# Minibinder mutants against leucine-rich repeat-containing protein 23

The target is leucine-rich repeat-containing protein 23 from Naja naja.

Target sequence: MSDEEPDDENETEEEVEEKKEEREVEREGGGEGDEEEEEMVKEGLSLLCKTGNGLAHAFVKLEVREKELTDITFIHNYIHLRYVDLSDNLLRDLSPLAFLRHLLWLKVDNNRLTSASIEELPYLQIASFANNHIKDSNGIFHPRLTSLNLRGNAIEVLSGLNPNILSNLHTVELRGNNLKSTAGIYLPKLKNLYLVRELVPKQCTRACAAELHWGNSSCA

Starting binder, the first template: GAGRDDVGDDSRYTKALLKKIYDFLDNDDDDDDESTRRLERSKDILERRQEYLRERMFEVDEDSDEFEELLEQFIEVDAVLDWLEDRLEERRDR

Predicted structure:
């Protein structure tokens, strides 16, 4: 009757979509996580989209702003998230985000981060770490990243921006840091680089495609 | 266009574009130069569409219904781009 002919291309991540009972999460409260913070995450979920099996839905958007979050361990349960905004909290550790393998857009502005490091997220395209306490640019290994905002941090030296990994990064915002030079930034697709005016070399040695943008505004 | 045309037109255009490319990908068993060029052209078109959607998402209130509609489109375009990139990599490894 409905004997399909199943081609076995089930090697993707959709094999985890059988748990479409999102309400099953309610039975797992307690343990190490903070129930208040877990509830804040649940309340911030929105936008239902179909998963790989076509009959199940999962939330793909999370917004939790101005809630004084400190612990986001529970976020790893929501593996289908594509857009995450955790701005204006008290976060210091983003390691649970490494489980969000489908993440496309991350905003963690105005937190207490000292590092932008997250294990590689294969699809991440936009990442904003504005107004944290980040001291260097190490730990950014997202191969599809196109836009990186590090405005308003404490970066003194650009290090760890590997052009072989960051081959799609074309927009970088660095105003409001402690940079003395632009040494360390050579990215093959860089188009837009935002710096304070005092850092721009007079000789304009930027190759070809990069366009320099200046401004002394310390806000967004 | 009217105000309704701006919002509805974006969604209808993206859906039509994706439908054409889905149909192409479903029928693409050929491993010849014409098929590869179509894959590359489809990728270029969707990359430009994703860039447009991203720009629109920066312009609207992230709490708005428009943002969510744009985000849905952005997510679907990204999924098809990933499929196209995988197919193109297979062609290069021949």
């Amino acid at each position: 009757m409905s004997d399909e002919e199943p081609d076995d291309e089930n090697e993707t991540e959709e094999e985890v979509e059988e748990k479409k009972e999102e309400r099953e999460v309610e039975r797992e409260g307690g343990g190490e996580g903070d129930e208040e913070e877990e509830e804040m995450v649940k309340e911030g979920l929105s936008l239902l989209c179909k998963t790989g099996n076509g009959l199940a839905h999962a939330f793909v958007k999370l917004e939790v702003r101005e809630k004084e979050l400190t612990d986001i361990t529970f976020i790893h349960n929501y593996i289908h998230l594509r857009y995450v905004d955790l701005s204006d909290n008290l976060l210091r550790d983003l390691s649970p985000l490494a489980f969000l393998r489908h993440l496309l857009w991350l905003k963690v502005d105005n937190n207490r981060l000292t590092s932008a490091s997250i294990e590689e997220l294969p699809y991440l395209q936009i990442a904003s770490f504005a107004n944290n306490h980040i001291k260097d640019s190490n730990g950014i290994f997202h191969p599809r990243l196109t836009s990186l905002n590090l405005r308003g941090n404490a970066i003194e030296v650009l290090s760890g921006l590997n052009p072989n990994i960051l081959s799609n990064l074309h927009t970088v915002e660095l105003r409001g840091n402690n940079l003395k030079s632009t040494a360390g930034i050579y990215l093959p697709k860089l188009k837009n680089l935002y710096l304070v005016r005092e850092l721009v070399p007079k000789q304009c040695t930027r190759a070809c495609a990069a366009e320099l943008h200046w401004g002394n505004s310390s806000c967004a | 266009g009217a105000g309704r045309d701006d919002v509805g037109d974006d969604s209808r255009y993206t859906k039509a574009l994706l439908k054409k490319i889905y149909d192409f990908l479903d029928n693409d068993d050929d491993d010849d130069d014409e098929s590869t060029r179509r894959l590359e052209r489809s990728k270029d078109i969707l990359e430009r569409r994703q860039e447009y959607l991203r720009e629109r998402m920066f312009e609207v209130d992230e709490d708005s219904d428009e943002f969510e509609e744009l985000l849905e489109q952005f997510i679907e375009v990204d999924a098809v781009l990933d499929w196209l990139e995988d197919r193109l990599e297979e062609r290069r490894d021949r």

All structures and binding changes described here are computational predictions, not experimental observations.

## Binder helices 2 and 3

The first mutant, p.Trp83Tyr, alters a helix 3 residue with no stable target contact. It looks like a worse binder than the template in the prediction. Tyr83 packs on target Gly52, while binder Arg54 and Phe74 lose their packing on target Ile126 and Trp105, respectively. These distant losses may outweigh the local gain.

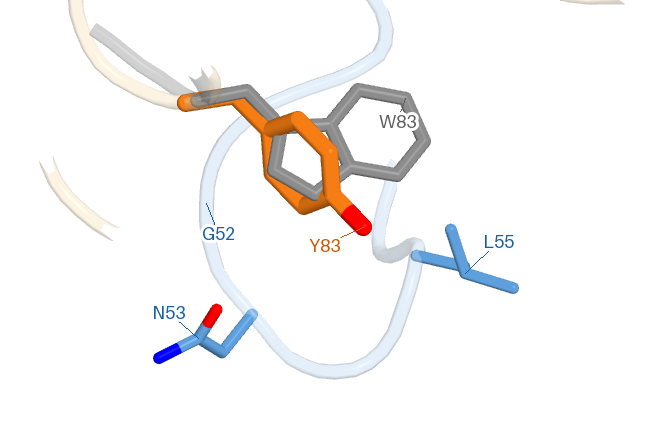
Replacement p.Trp83Tyr near target Gly52, Asn53 and Leu55, with the old side chain gray, the new one orange and target residues blue. These views use one predicted model apiece and draw its polar contacts as dashes; the description keeps to bonds found in a majority of the models.

In p.Met57Val/p.Asp78Tyr, the original methionine packs on target Trp105, and the aspartate lies against target Leu104 and hydrogen-bonds to Gln125. If the pair is introduced, the predicted verdict is severe impairment. No reliable binding pose emerges. A tyrosine ring may crowd the Leu104 surface, but Val57 could also be responsible.

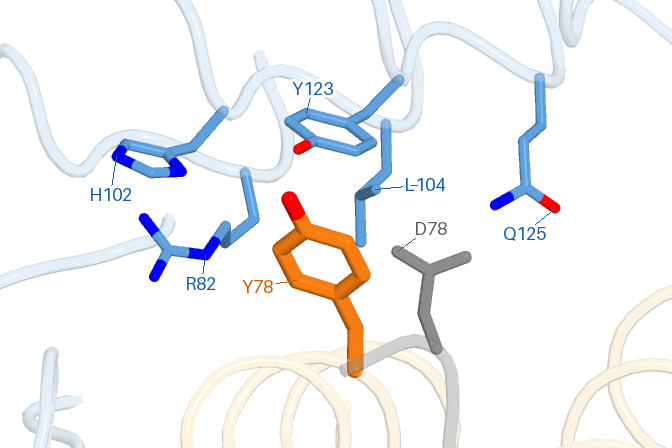
Replacement p.Asp78Tyr with target Arg82, His102, Leu104, Tyr123 and Gln125.

Mutant p.Gln50Asp/p.Asp78Leu changes the same aspartate and a helix 2 glutamine that grazes target Gln125. With both in place, the binder is expected to underperform the template by a wide margin. The model cannot place it with confidence. Leucine might suit Leu104 chemically, but its bulk or the new charge at position 50 may not be accommodated.

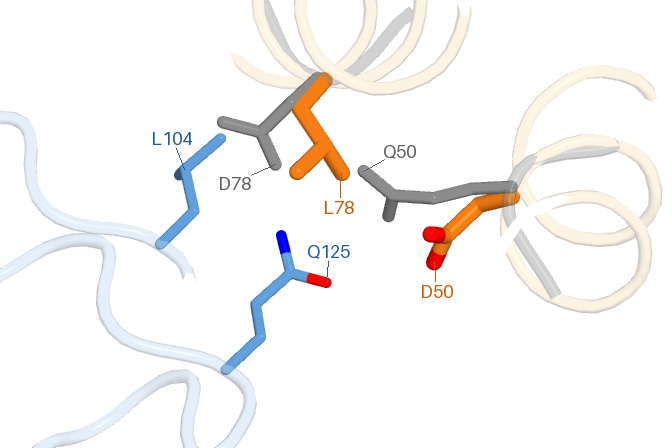
Replacements p.Gln50Asp/p.Asp78Leu, overlaid on the template's pose, with target Leu104 and Gln125.

The p.Arg54Met/p.Ile75Asp mutant replaces an arginine lying on target Trp105 and Ile126 and an isoleucine packed on target Val60 and Arg82. It looks like a far worse binder in the model, and its pose is uncertain. Burying a carboxylate against Val60 is plausibly costly, though the loss of the arginine may contribute.

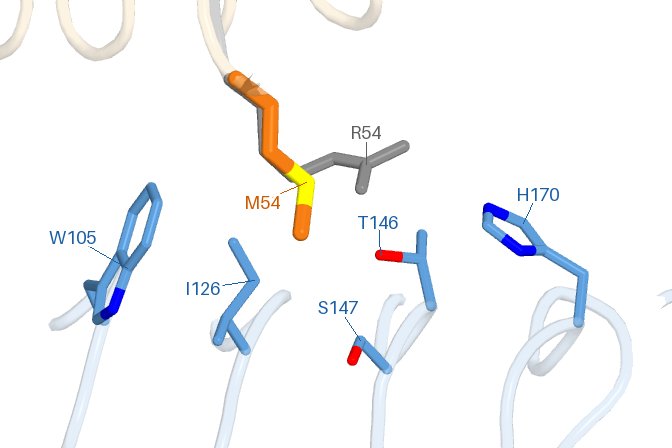
Replacement p.Arg54Met, overlaid on the template's pose, near target Trp105, Ile126 and His170.

In p.Ile75Leu/p.Asp86Ser, that isoleucine changes along with an aspartate that has no lasting target contact. The computed verdict is improvement, and this mutant becomes the template. Leu75 keeps the contacts with target Val60 and Arg82 and also reaches Leu47, Lys61 and Tyr83, while Ser86 brushes target Gly52 and Asn53. Binder Asp78 gains a salt bridge to target Arg82. Leucine branches farther from the backbone and probably fills this patch better, although its effect is not separated from that of the serine.

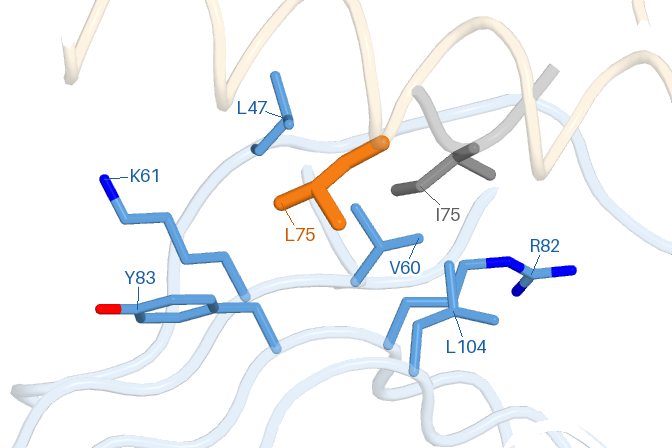
Replacement p.Ile75Leu among target Leu47, Val60, Lys61, Arg82, Tyr83 and Leu104.

## The target surface from Leu47 to Trp105

Replacement p.Phe67Met removes a ring that packs on target Trp105 in the new template. With it in place, the binder is predicted to underperform. Methionine still touches Trp105, but binder Phe58 leaves target Ile126. A rigid aromatic ring may support this cluster better than a flexible chain does.

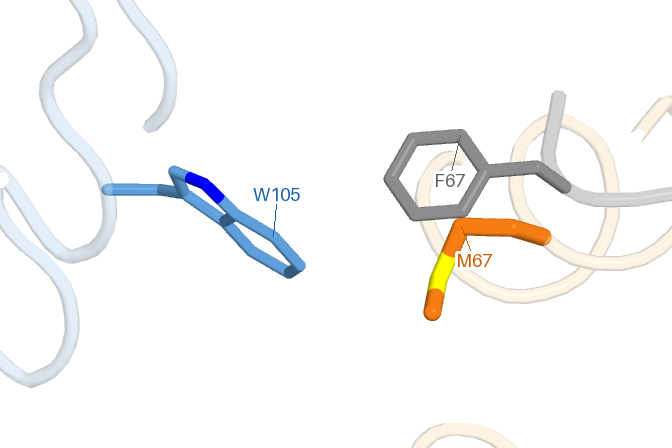
Replacement p.Phe67Met beside target Trp105.

Mutant p.Glu62Arg/p.Leu75Val changes a loop glutamate salt-bridged to target Lys107, together with the leucine on the Val60 patch. It looks like a much poorer binder than the template in the model. The pose shifts, with Arg62 lying on target Trp105 and Val75 touching target Cys49, Val60 and Arg82 but not Leu47, Lys61 or Tyr83. Both the lost ion pair and the shorter hydrophobic side chain are plausible causes.

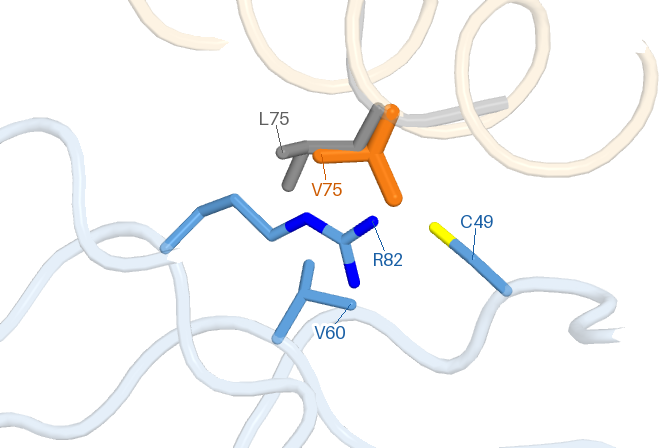
Replacement p.Leu75Val, with the template overlaid on the mutant's pose, near target Cys49, Val60 and Arg82.

In p.Arg54His/p.Glu68Trp, the original arginine lightly touches target Gln125, Thr146 and His170, and the glutamate pairs with target Lys61 while sitting near the like-charged Glu63. The predicted verdict is strong impairment, with no dependable pose. Histidine may lack the reach of arginine, and tryptophan may be too bulky for the polar site at Lys61.

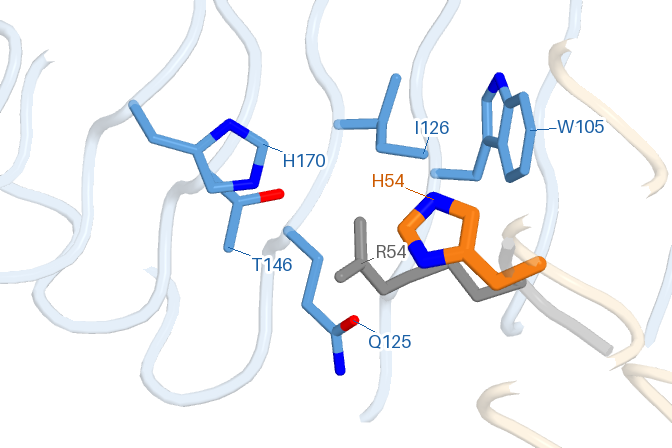
Replacement p.Arg54His near target Trp105, Gln125, Ile126, Thr146 and His170.

The p.Asp26Arg/p.Glu72Val mutant alters a helix 1 aspartate salt-bridged to target Lys50 and a glutamate resting on target Leu47. It is expected to fall far short of the template. Arg26 finds no stable partner, and although Val72 still touches Leu47, binder Leu75 no longer does. Reversing the charge facing Lys50 may hurt, as may the disturbed packing.

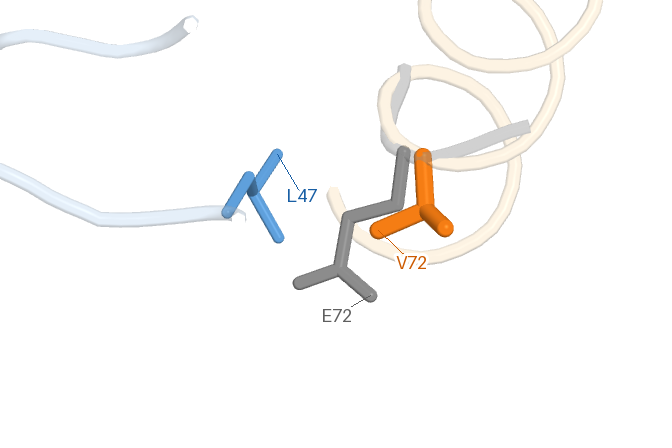
Replacement p.Glu72Val beside target Leu47.

Mutant p.Gln50Asp/p.Leu75Ala changes the glutamine, now just touching target Leu104, and the leucine on the Val60 patch. It looks like a far weaker binder in the prediction. The pose moves, Asp50 makes no steady contact, and Ala75 retains only target Val60 and Arg82. Alanine probably underfills the patch, but Asp50 has now appeared in another poorly faring mutant and may share the blame.

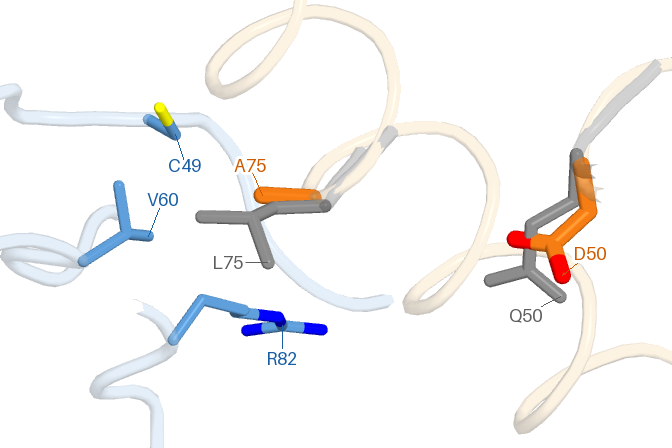
Replacements p.Gln50Asp/p.Leu75Ala, with the template overlaid on the mutant's pose, and target Cys49, Val60 and Arg82.

## The target's Cys49 strand and Arg82 loop

In p.Asp78Gly/p.Trp83Tyr, the original aspartate packs on target Arg82 and Leu104 and forms a salt bridge with the former. The tryptophan now lies along target Lys50, Gly52, Asn53 and Gly54, hydrogen-bonding to the Asn53 backbone. The computed verdict is essentially no change, and the template is kept. Gly78 only skims its neighbours and Tyr83 covers less of the loop, but binder Gln50 gains a hydrogen bond to target Gln125 and binder Phe74 regains target Trp105. Gains and losses may cancel.

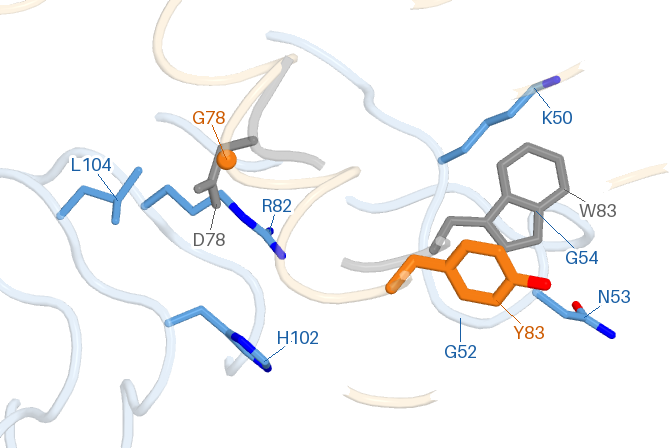
Replacements p.Asp78Gly/p.Trp83Tyr near target Gly52, Asn53, Arg82 and Leu104.

Mutant p.Glu72Asn/p.Ala79Val alters the glutamate on target Leu47 and an alanine on target Cys49. With these in place, the binder is predicted to outperform the template, and it takes over that role. Asn72 keeps the Leu47 contact and hydrogen-bonds to target Lys61, while Val79 spans target Cys49 and Arg82. The added polar bond, the fuller packing or both could account for the gain.

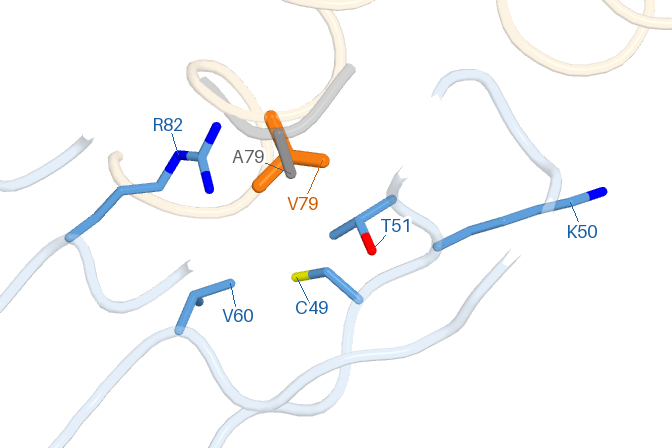
Replacement p.Ala79Val among target Cys49, Lys50, Thr51, Val60 and Arg82.

Next, p.Asp78Gly is made alone, removing the side chain that packs on target Leu104 and pairs with Arg82. The mutant looks like a better binder in the model and becomes the template. Gly78 makes only faint contact with Leu104, but binder Gln50 hydrogen-bonds to target Gln125, Arg54 packs on target Ile126, and Leu71 reaches target Trp105. Freeing this space may let the helices settle more favorably, which would also fit the poor results of the mutants carrying tyrosine or leucine here.

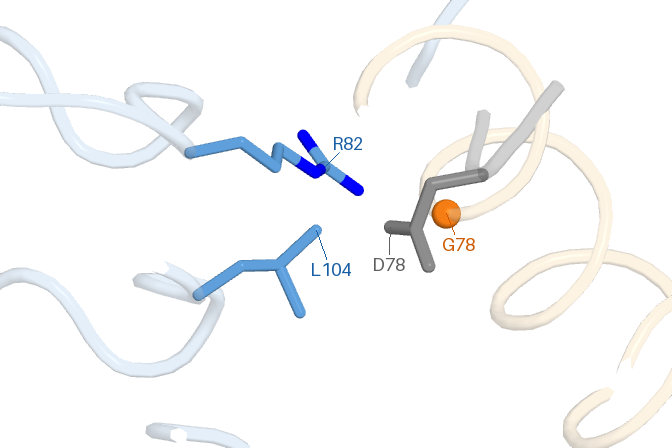
Replacement p.Asp78Gly beside target Arg82 and Leu104.

## Around target Leu47, Lys61 and Asn53

Replacement p.Glu76Arg reverses the charge of a residue packed on target Leu47. No appreciable change in binding is predicted, so the template stands. Arg76 only brushes target Leu47, Leu48 and Cys49. With no charged partner involved, the sign of the charge seems to matter little.

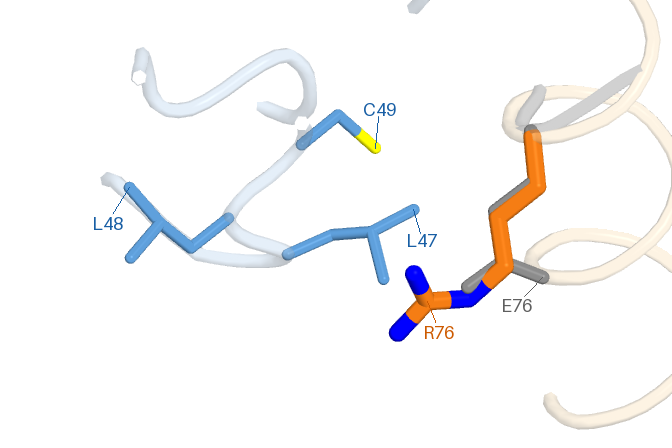
Replacement p.Glu76Arg near target Leu47, Leu48 and Cys49.

Mutant p.Asp28Ser/p.Glu68Gln changes a loop aspartate without stable target contacts and the glutamate between target Lys61 and Glu63. It is expected to match the template and is not carried forward. Ser28 likewise has no steady partner, while Gln68 hydrogen-bonds to both Lys61 and Glu63. Losing the salt bridge is perhaps offset by relief of the like-charge repulsion.

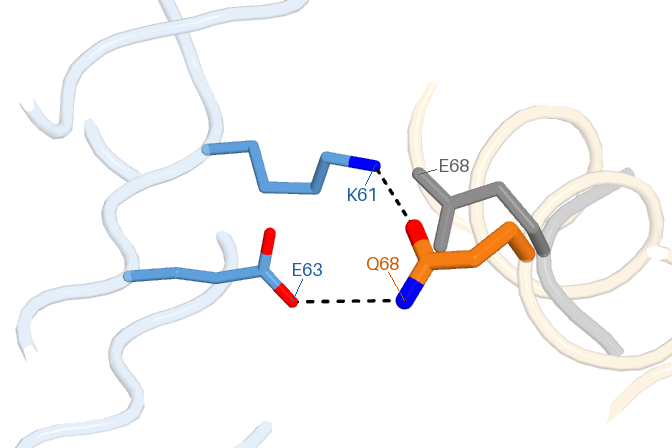
Replacement p.Glu68Gln with target Lys61 and Glu63.

In p.Met57Ala/p.Trp83Tyr, the original methionine packs on target Trp105, and the tryptophan lies on target Asn53 and Gly54, bonded to the Asn53 backbone. The mutant looks like neither a better nor a worse binder in the prediction, and the template is retained. Ala57 still touches Trp105, and Tyr83 keeps the Asn53 contacts but not Gly54. Preserving these contacts may explain the tolerance, even though the salt bridge from binder Asp26 to target Lys50 is lost.

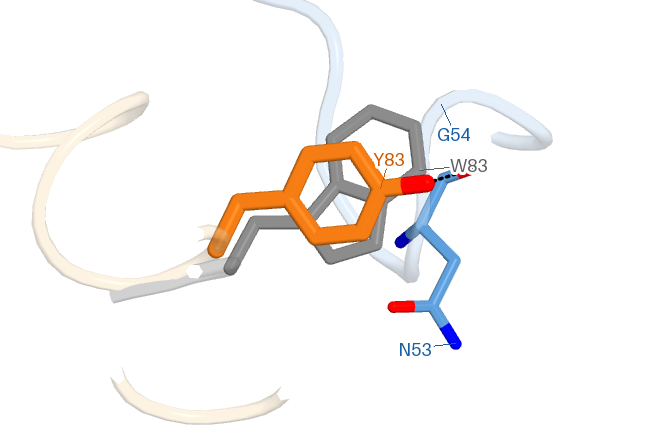
Replacement p.Trp83Tyr beside target Asn53 and Gly54.

## The interface as a whole

The best design is p.Glu72Asn/p.Ile75Leu/p.Asp78Gly/p.Ala79Val/p.Asp86Ser. It is predicted to bind far better than the starting binder, and its interface is modelled with confidence.

Final sequence: GAGRDDVGDDSRYTKALLKKIYDFLDNDDDDDDESTRRLERSKDILERRQEYLRERMFEVDEDSDEFEELLNQFLEVGVVLDWLESRLEERRDR

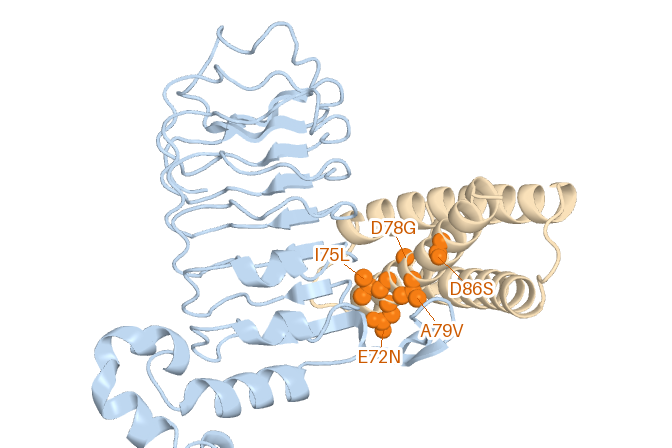
The final complex, with the target pale blue, the binder pale orange and side chains that differ from the start as orange spheres.

The predictions favor a binder whose helix 3 lays well-fitted hydrophobic side chains across the target's strands. Leu75 covers target Leu47, Lys61, Arg82 and Tyr83, and Val79 sits on target Cys49, Thr51 and Arg82. Binder Phe67, Leu71, Phe74 and Met57 gather around target Trp105, with the ring at position 67 preferred over methionine. Position 78 does best as glycine, even at the cost of a salt bridge, and binder Asp82 pairs with target Arg82 in the final model.

Around this core, the favored design keeps complementary polar groups: binder Asp26 for target Lys50, Glu62 for target Lys107, Asn72 for target Lys61, and Gln50 and Arg54 for target Gln125. Binder Trp83 and Ser86 hydrogen-bond to target Asn53, and tyrosine at position 83 brings no predicted gain in any mutant. Position 76 accepts either charge, position 68 appears to accept glutamine, and position 57 appears to accept alanine.

The predictions discourage bulk at binder positions 68 and 78, a short or charged residue at 75, aspartate at 50, replacement of Arg54, and charge reversal at 26 or 62. Each of these cautions comes from double mutants, so the individual costs remain uncertain.